# Mutating a nanobody against a Solanoideae ubiquitin-like protein

The target is a ubiquitin-like domain-containing protein from Solanoideae.

Target sequence: MEGNKRNKRPFEEPSDKNHINLKIKSQDGTFMYYKVKPTSIMKRIFMSYSERKQILNYKTVRFLYNGNRVSSRSTVNQLGLEDGDEIDAMLDQEGGGFAN

Starting nanobody, numbered sequentially along the chain: EVQLVESGGGLVQPGGSLTLSCAASGSTSGITYMAWYRQAPGKKRELVAGIDSDGIIVYMDSVKGRFTISRDNAKNSVYLQMNSLRAEDTAVYYCAAEVTRYTTIRYWGQGTLVTVSS

Every structure and every effect on binding here is a computational prediction, not a measurement.

## Trial 1: p.Glu98Arg

Is p.Glu98Arg predicted to strengthen or weaken binding? It is predicted to weaken it, so the starting design remains the parent, the best design so far.

The binder's Glu98, in CDR3, forms a salt bridge with target Arg52, despite lying near the like-charged target Glu51. Arg98 only grazes target Met47 and Glu51, the binder shifts, and its Tyr33 stops resting against target Arg52. The lost salt bridge probably outweighs any relief from repulsion.

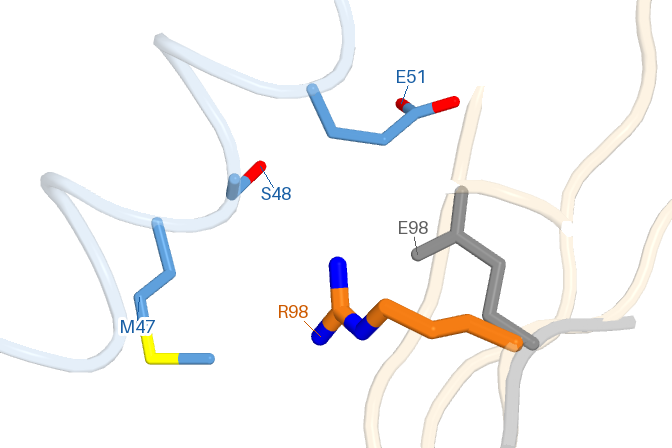
p.Glu98Arg with the old binder laid onto the new pose, showing the old side chain in gray, the new in orange, and target Met47, Ser48 and Glu51 in blue. Throughout, dashed lines are the polar contacts of just the one model drawn; the text counts only contacts that most of the models share.

## Trial 2: p.Ile56Trp

Does p.Ile56Trp give a binder at least as good as the parent? No, it is predicted to fall far short.

Ile56, in the binder's CDR2, nestles against target Tyr34, Val36 and Arg44, where strand meets helix. With tryptophan, the binder cannot be placed reliably. The large ring may not fit the space that isoleucine fills.

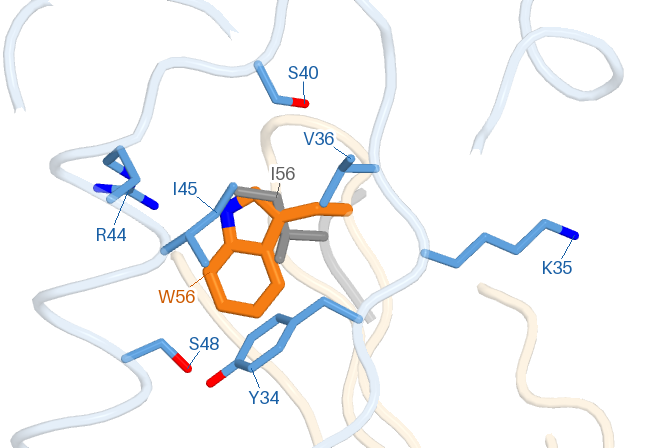
p.Ile56Trp amid target residues including Tyr34, Val36 and Arg44.

## Trial 3: p.Thr103Glu/p.Arg106Glu

Is p.Thr103Glu/p.Arg106Glu harmful or helpful? Harmful, according to the prediction.

Both positions lie in the binder's CDR3. Thr103 has no consistent contact, and Glu103 only brushes target Arg52. Glu106 removes a positive charge near that arginine, but gives up Arg106's salt bridge to target Glu51 and finds no new partner. Neither acid gains a salt bridge, though their separate effects are unknown.

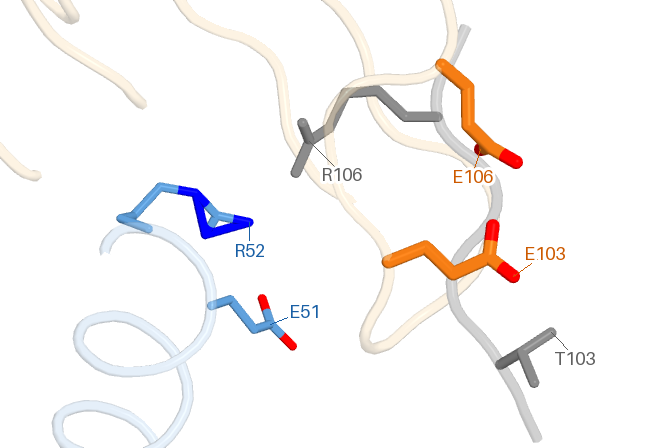
p.Thr103Glu/p.Arg106Glu with target Glu51 and Arg52.

## Trial 4: p.Tyr59Met

Would p.Tyr59Met strengthen the binder's grip? No, the modelled grip weakens.

Tyr59, in the binder's CDR2, makes a backbone-to-backbone hydrogen bond with target Tyr33, and methionine keeps it. The contacts do not explain the decline.

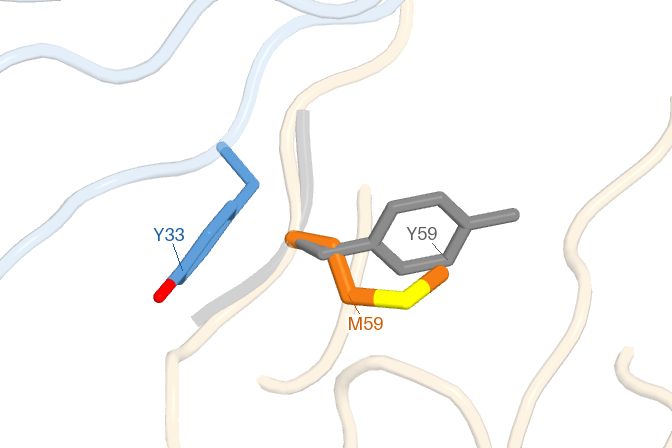
p.Tyr59Met beside target Tyr33.

## Trial 5: p.Ile56Lys/p.Glu98Gln

Is p.Ile56Lys/p.Glu98Gln expected to strengthen or weaken binding? It is expected to weaken it greatly.

Lysine puts a charge where the binder's Ile56 meets target Tyr34, Val36 and the positive Arg44. Glutamine removes the charge that pairs with target Arg52. No dependable binding arrangement emerges, and either mutation could contribute.

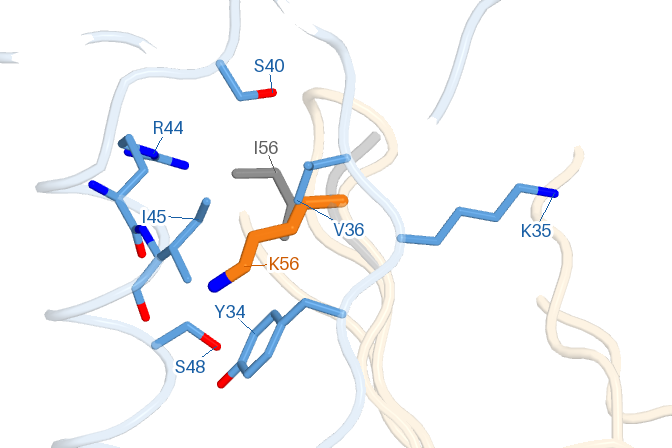
p.Ile56Lys, with the variant laid onto the parent's pose, near target Tyr34, Val36 and Arg44.

## Trial 6: p.Glu98Gln

Does p.Glu98Gln alone at least match the parent? No, its predicted binding falls short.

The binder's Gln98 hydrogen-bonds to target Glu51 in place of the salt bridge to target Arg52. Glutamine is about the size of glutamate, so charge seems to matter. The milder decline than in trial 5 suggests that Lys56 adds harm there.

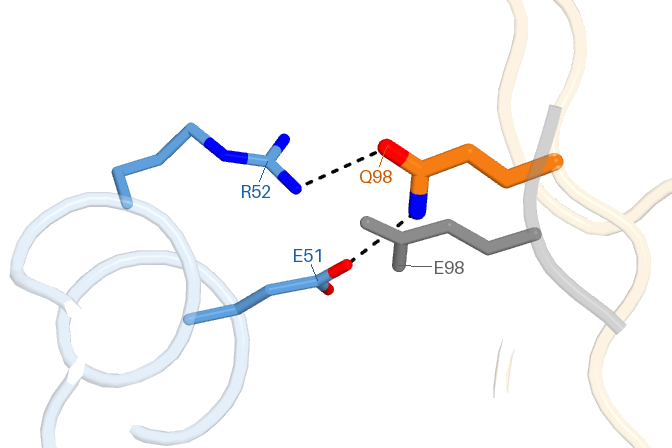
p.Glu98Gln with target Glu51 and Arg52.

## Trial 7: p.Val58Leu

Is p.Val58Leu harmful or helpful? Helpful, the prediction says, and this variant becomes the parent.

Val58, in the binder's CDR2, lies against target Met32 and Tyr34. Leucine keeps both contacts and also reaches target Arg52, although the binder's Tyr33 loses its hydrogen bond to that arginine. The longer nonpolar side chain plausibly fills the space between strand and helix better.

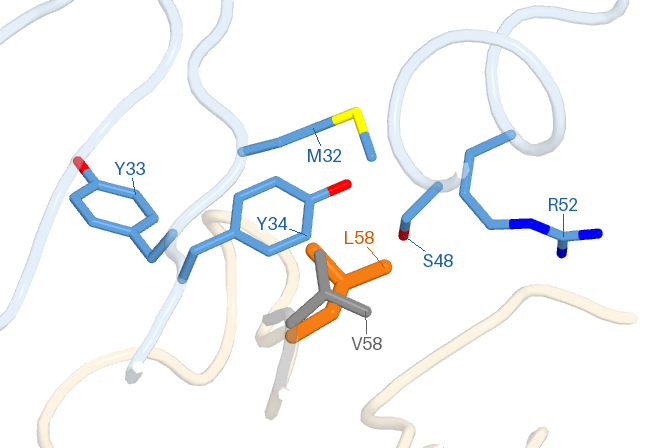
p.Val58Leu among target residues including Met32, Tyr34 and Arg52.

## Trial 8: p.Thr32Lys/p.Asp52Leu

Would p.Thr32Lys/p.Asp52Leu tighten the binder's hold? Yes, predicted binding strengthens, and both mutations join Leu58 in the parent.

Binder position 32, in CDR1, has no consistent contact before or after. The binder's Asp52, in CDR2, forms a salt bridge with target Arg44 in the starting design but only skims it once Leu58 is present. Leu52 lightly touches target Arg44 and Ser48, while the binder's Leu58 loses its packing against target Met32 and Arg52. Replacing an underused charge with a nonpolar group may help, but neither mutation can be credited alone.

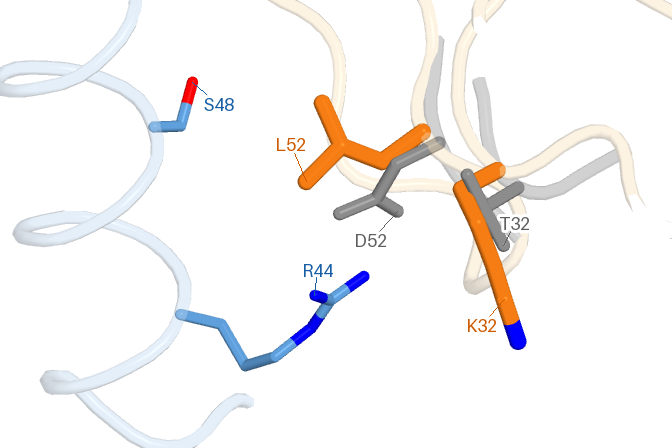
p.Thr32Lys/p.Asp52Leu with target Arg44 and Ser48.

## Trial 9: p.Tyr59Val/p.Glu98Trp

Is p.Tyr59Val/p.Glu98Trp predicted to make binding stronger or weaker? The prediction is much weaker.

In the parent, binder Tyr59 bonds to the backbone of target Tyr33, and binder Glu98 pairs with target Arg52. The variant has no trustworthy placement on the target. Tryptophan cannot supply the salt bridge, which may be part of the cause, but valine's share is unknown.

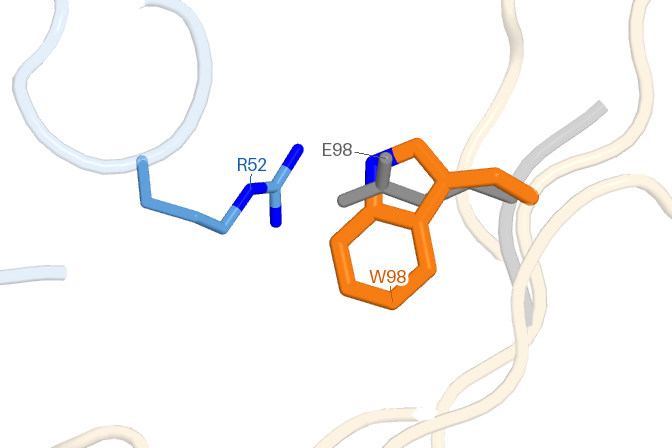
p.Glu98Trp, with the variant laid onto the parent's pose, beside target Arg52.

## Trial 10: p.Thr104Leu

With the parent as the bar, does p.Thr104Leu clear it? No, its computed binding is weaker.

Neither threonine nor leucine at this position in the binder's CDR3 makes lasting contact with the target, so the contacts leave the result unexplained.

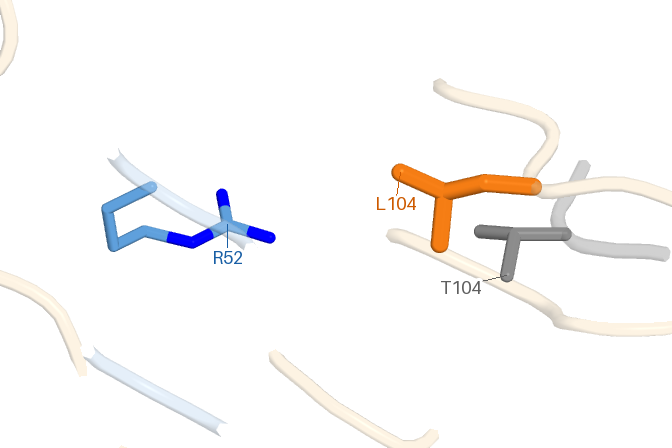
p.Thr104Leu with target Arg52.

## Trial 11: p.Glu98Asp

Does p.Glu98Asp harm or help? It is predicted to do great harm.

Aspartate keeps the charge of the binder's Glu98 but is one carbon shorter. The salt bridge to target Arg52 disappears, Asp98 finds no stable partner, and the binder shifts. The position apparently needs reach as well as charge.

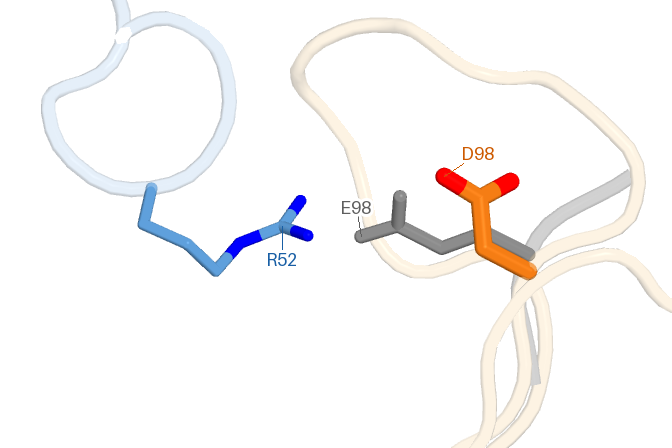
p.Glu98Asp with target Arg52.

## Trial 12: p.Ser53Asp

Would p.Ser53Asp strengthen the grip on the target? Yes, the modelled grip strengthens, and Asp53 is carried forward in the parent.

Ser53, in the binder's CDR2, makes only glancing contact with target Arg44. Aspartate turns this into a salt bridge, alongside the one from the binder's Asp54. Another negative charge beside this arginine probably explains the gain.

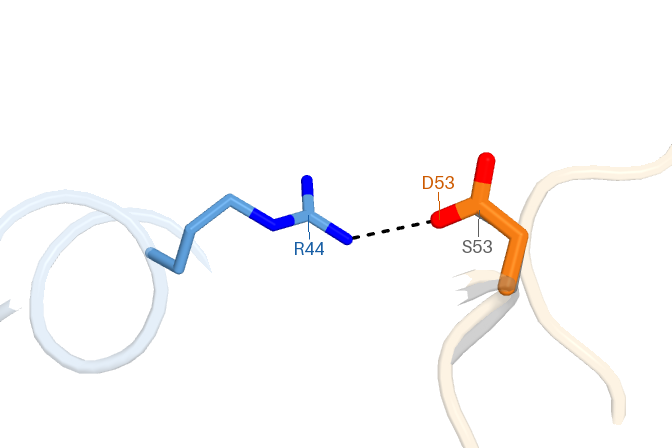
p.Ser53Asp, with the old binder laid onto the new pose, beside target Arg44.

## Trial 13: p.Tyr59His/p.Glu98Asp

Should p.Tyr59His/p.Glu98Asp be expected to strengthen or weaken binding? It is predicted to weaken it sharply.

The binder's His59 keeps the backbone bond to target Tyr33, but its Asp98 loses the bridge to target Arg52 and sits near the negative target Glu51. Binder Lys64 also loses a hydrogen bond to target Asn21, while binder Ile56 gains contact with target Ser40. Given trial 11, Asp98 could account for the decline, leaving histidine's effect uncertain.

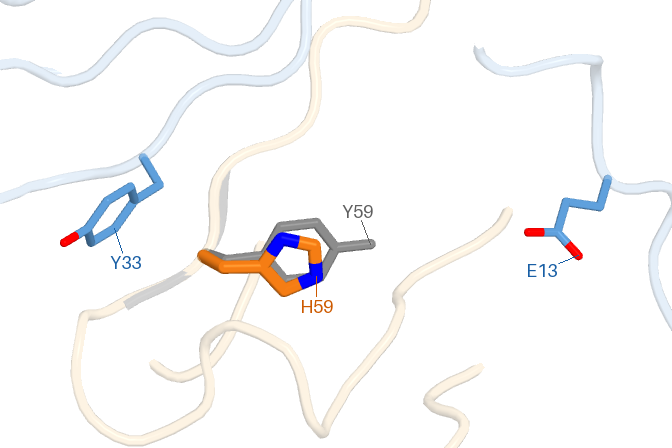
p.Tyr59His with target Glu13 and Tyr33.

## Trial 14: p.Asp53Glu

Is the p.Asp53Glu variant at least as good as the parent? No, it is predicted to fall short.

The binder's Asp53 pairs with target Arg44, whereas Glu53 holds no regular contact. Binder Ile56 also loses its packing against that arginine. Here the shorter acid seems to place its charge better, the reverse of position 98.

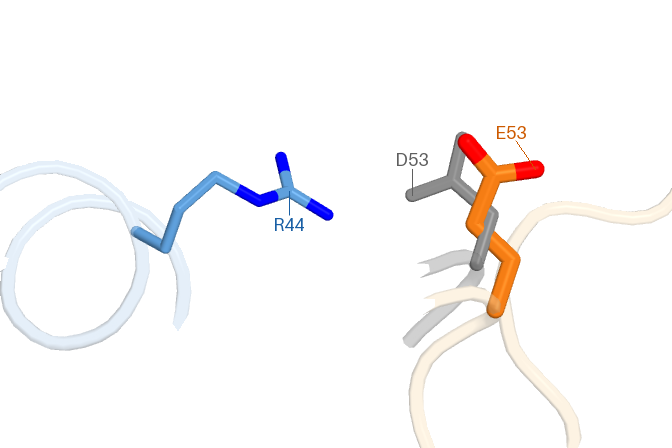
p.Asp53Glu with target Arg44.

## Trial 15: p.Glu98Tyr

Is p.Glu98Tyr harmful or helpful? Very harmful, as modelled.

The binder's Tyr98 offers target Arg52 a hydrogen bond instead of a salt bridge. Binder Ile56 gains packing with target Ser40, and binder Leu58 with target Met32 and Arg52, while binder Leu52 loses it with target Ser48. The added contacts apparently cannot replace the charge pair.

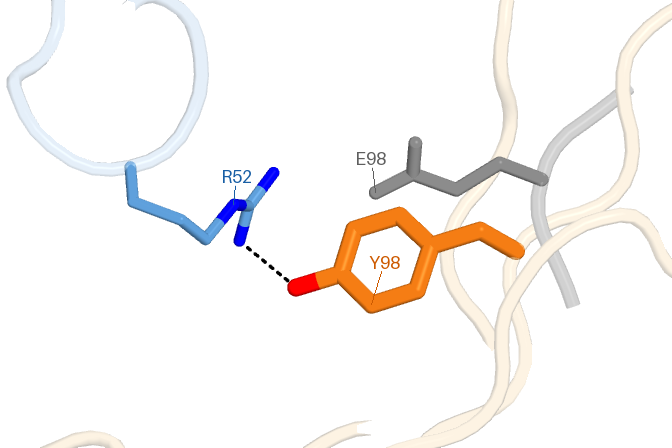
p.Glu98Tyr beside target Arg52.

## Trial 16: p.Tyr33Asp/p.Arg106Glu

Would p.Tyr33Asp/p.Arg106Glu give a firmer grip? No, the predicted grip is far weaker.

The binder's Tyr33, in CDR1, rests against target Arg52. Asp33 instead forms a salt bridge with target Arg44 and lies near the like-charged target Glu51. Binder Glu106 removes a positive charge near target Arg52 but finds no partner. Binder Tyr37 gains a hydrogen bond to that arginine, yet binder Glu98 loses its bridge to it, and binder Arg101 approaches the positive target Arg44. The rearrangement seems to cost more than the new bonds return.

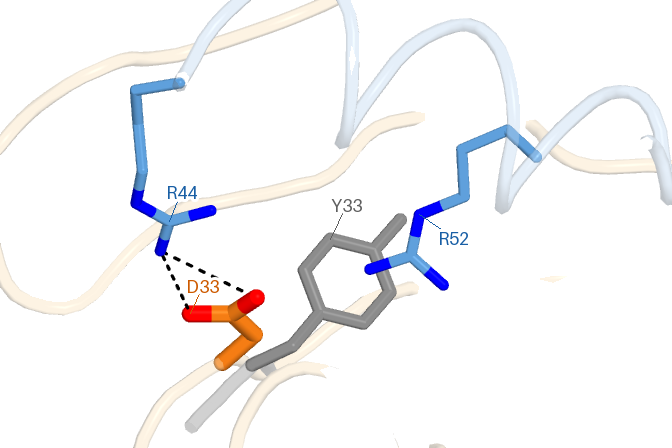
p.Tyr33Asp with target Arg44 and Arg52.

## Trial 17: p.Gly55Arg

Is p.Gly55Arg predicted to strengthen or weaken binding? It is predicted to weaken it greatly.

Gly55, in the binder's CDR2, scarcely meets target Lys35. Arginine lies against target Lys37 and adds a hydrogen bond between their backbones. However, binder Asp54 loses its salt bridge to target Arg44, and binder Leu52 its packing with target Ser48. Glycine may permit a loop shape that keeps those neighbours in place.

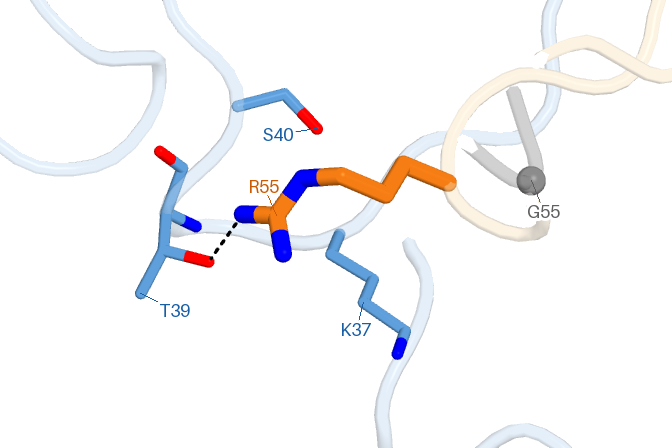
p.Gly55Arg with target Lys37, Thr39 and Ser40.

## Trial 18: p.Tyr33Asp

Does p.Tyr33Asp alone measure up to the parent? No, its predicted binding falls far below.

The binder loses the ring that lies against target Arg52 and gains a negative charge near target Glu51. Its Tyr37 again hydrogen-bonds to target Arg52, but its Leu52 and Ile56 lose packing with target Ser48 and Arg44, respectively. Lost packing and charge repulsion are likely causes, and this mutation could explain much of trial 16.

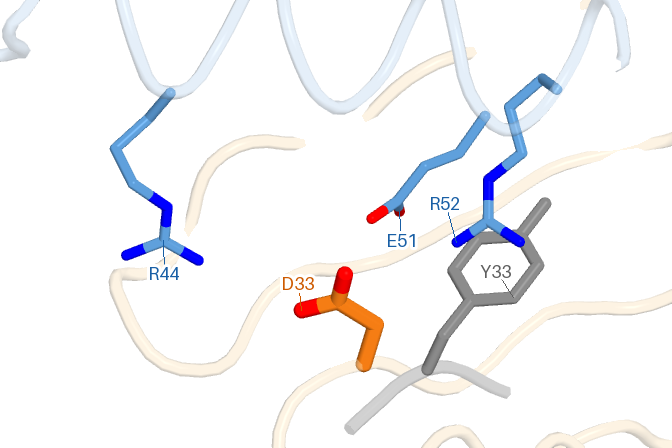
p.Tyr33Asp with target Arg44, Glu51 and Arg52.

## The resulting design: p.Thr32Lys/p.Asp52Leu/p.Ser53Asp/p.Val58Leu

The best design overall comes from trial 12. Its interface is modelled with confidence, and it is predicted to bind far better than the starting nanobody.

Final sequence: EVQLVESGGGLVQPGGSLTLSCAASGSTSGIKYMAWYRQAPGKKRELVAGILDDGIILYMDSVKGRFTISRDNAKNSVYLQMNSLRAEDTAVYYCAAEVTRYTTIRYWGQGTLVTVSS

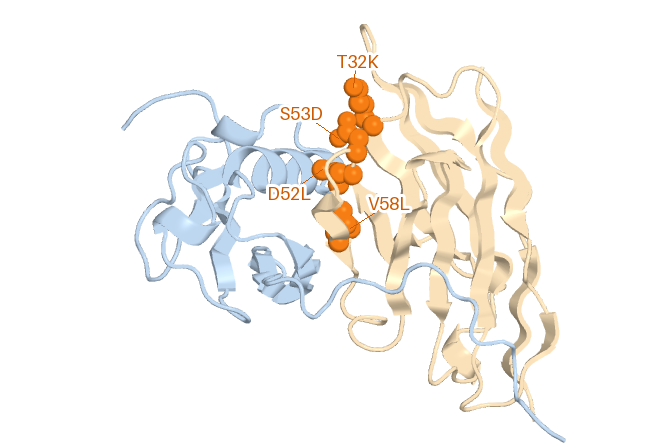
The whole final complex, with the target in pale blue, the binder in pale orange, and side chains that differ from the start as orange spheres.

## What this target wants from a binder

On the target's helix, the predictions favor acids of the right length: aspartates at binder positions 53 and 54 for target Arg44, and glutamate at 98 for target Arg52. They also favor packing around these pairs, with binder Tyr33 and Leu47 against target Arg52 and binder Leu52 against target Ser48, although Leu52's benefit is never separated from that of binder Lys32.

Along the target's strand, they favor medium-sized nonpolar side chains, with binder Ile56 and Leu58 both meeting target Tyr34. Binder Ile57 and Tyr59 bond to the backbone of target Lys35 and Tyr33, while the binder's framework residues Met60, Asp61 and Lys64 cover target Met32, Tyr33 and Asn21.

In the binder, the predictions argue against replacing Glu98, lengthening Asp53, putting an acid at 33, or placing a bulky ring, and probably a positive charge, at 56. They also prefer Gly55, Tyr59 and Thr104 to the alternatives tried, and disfavor acids at 103 and 106 together. New contacts that come at the expense of the final design's salt bridges are not expected to pay off.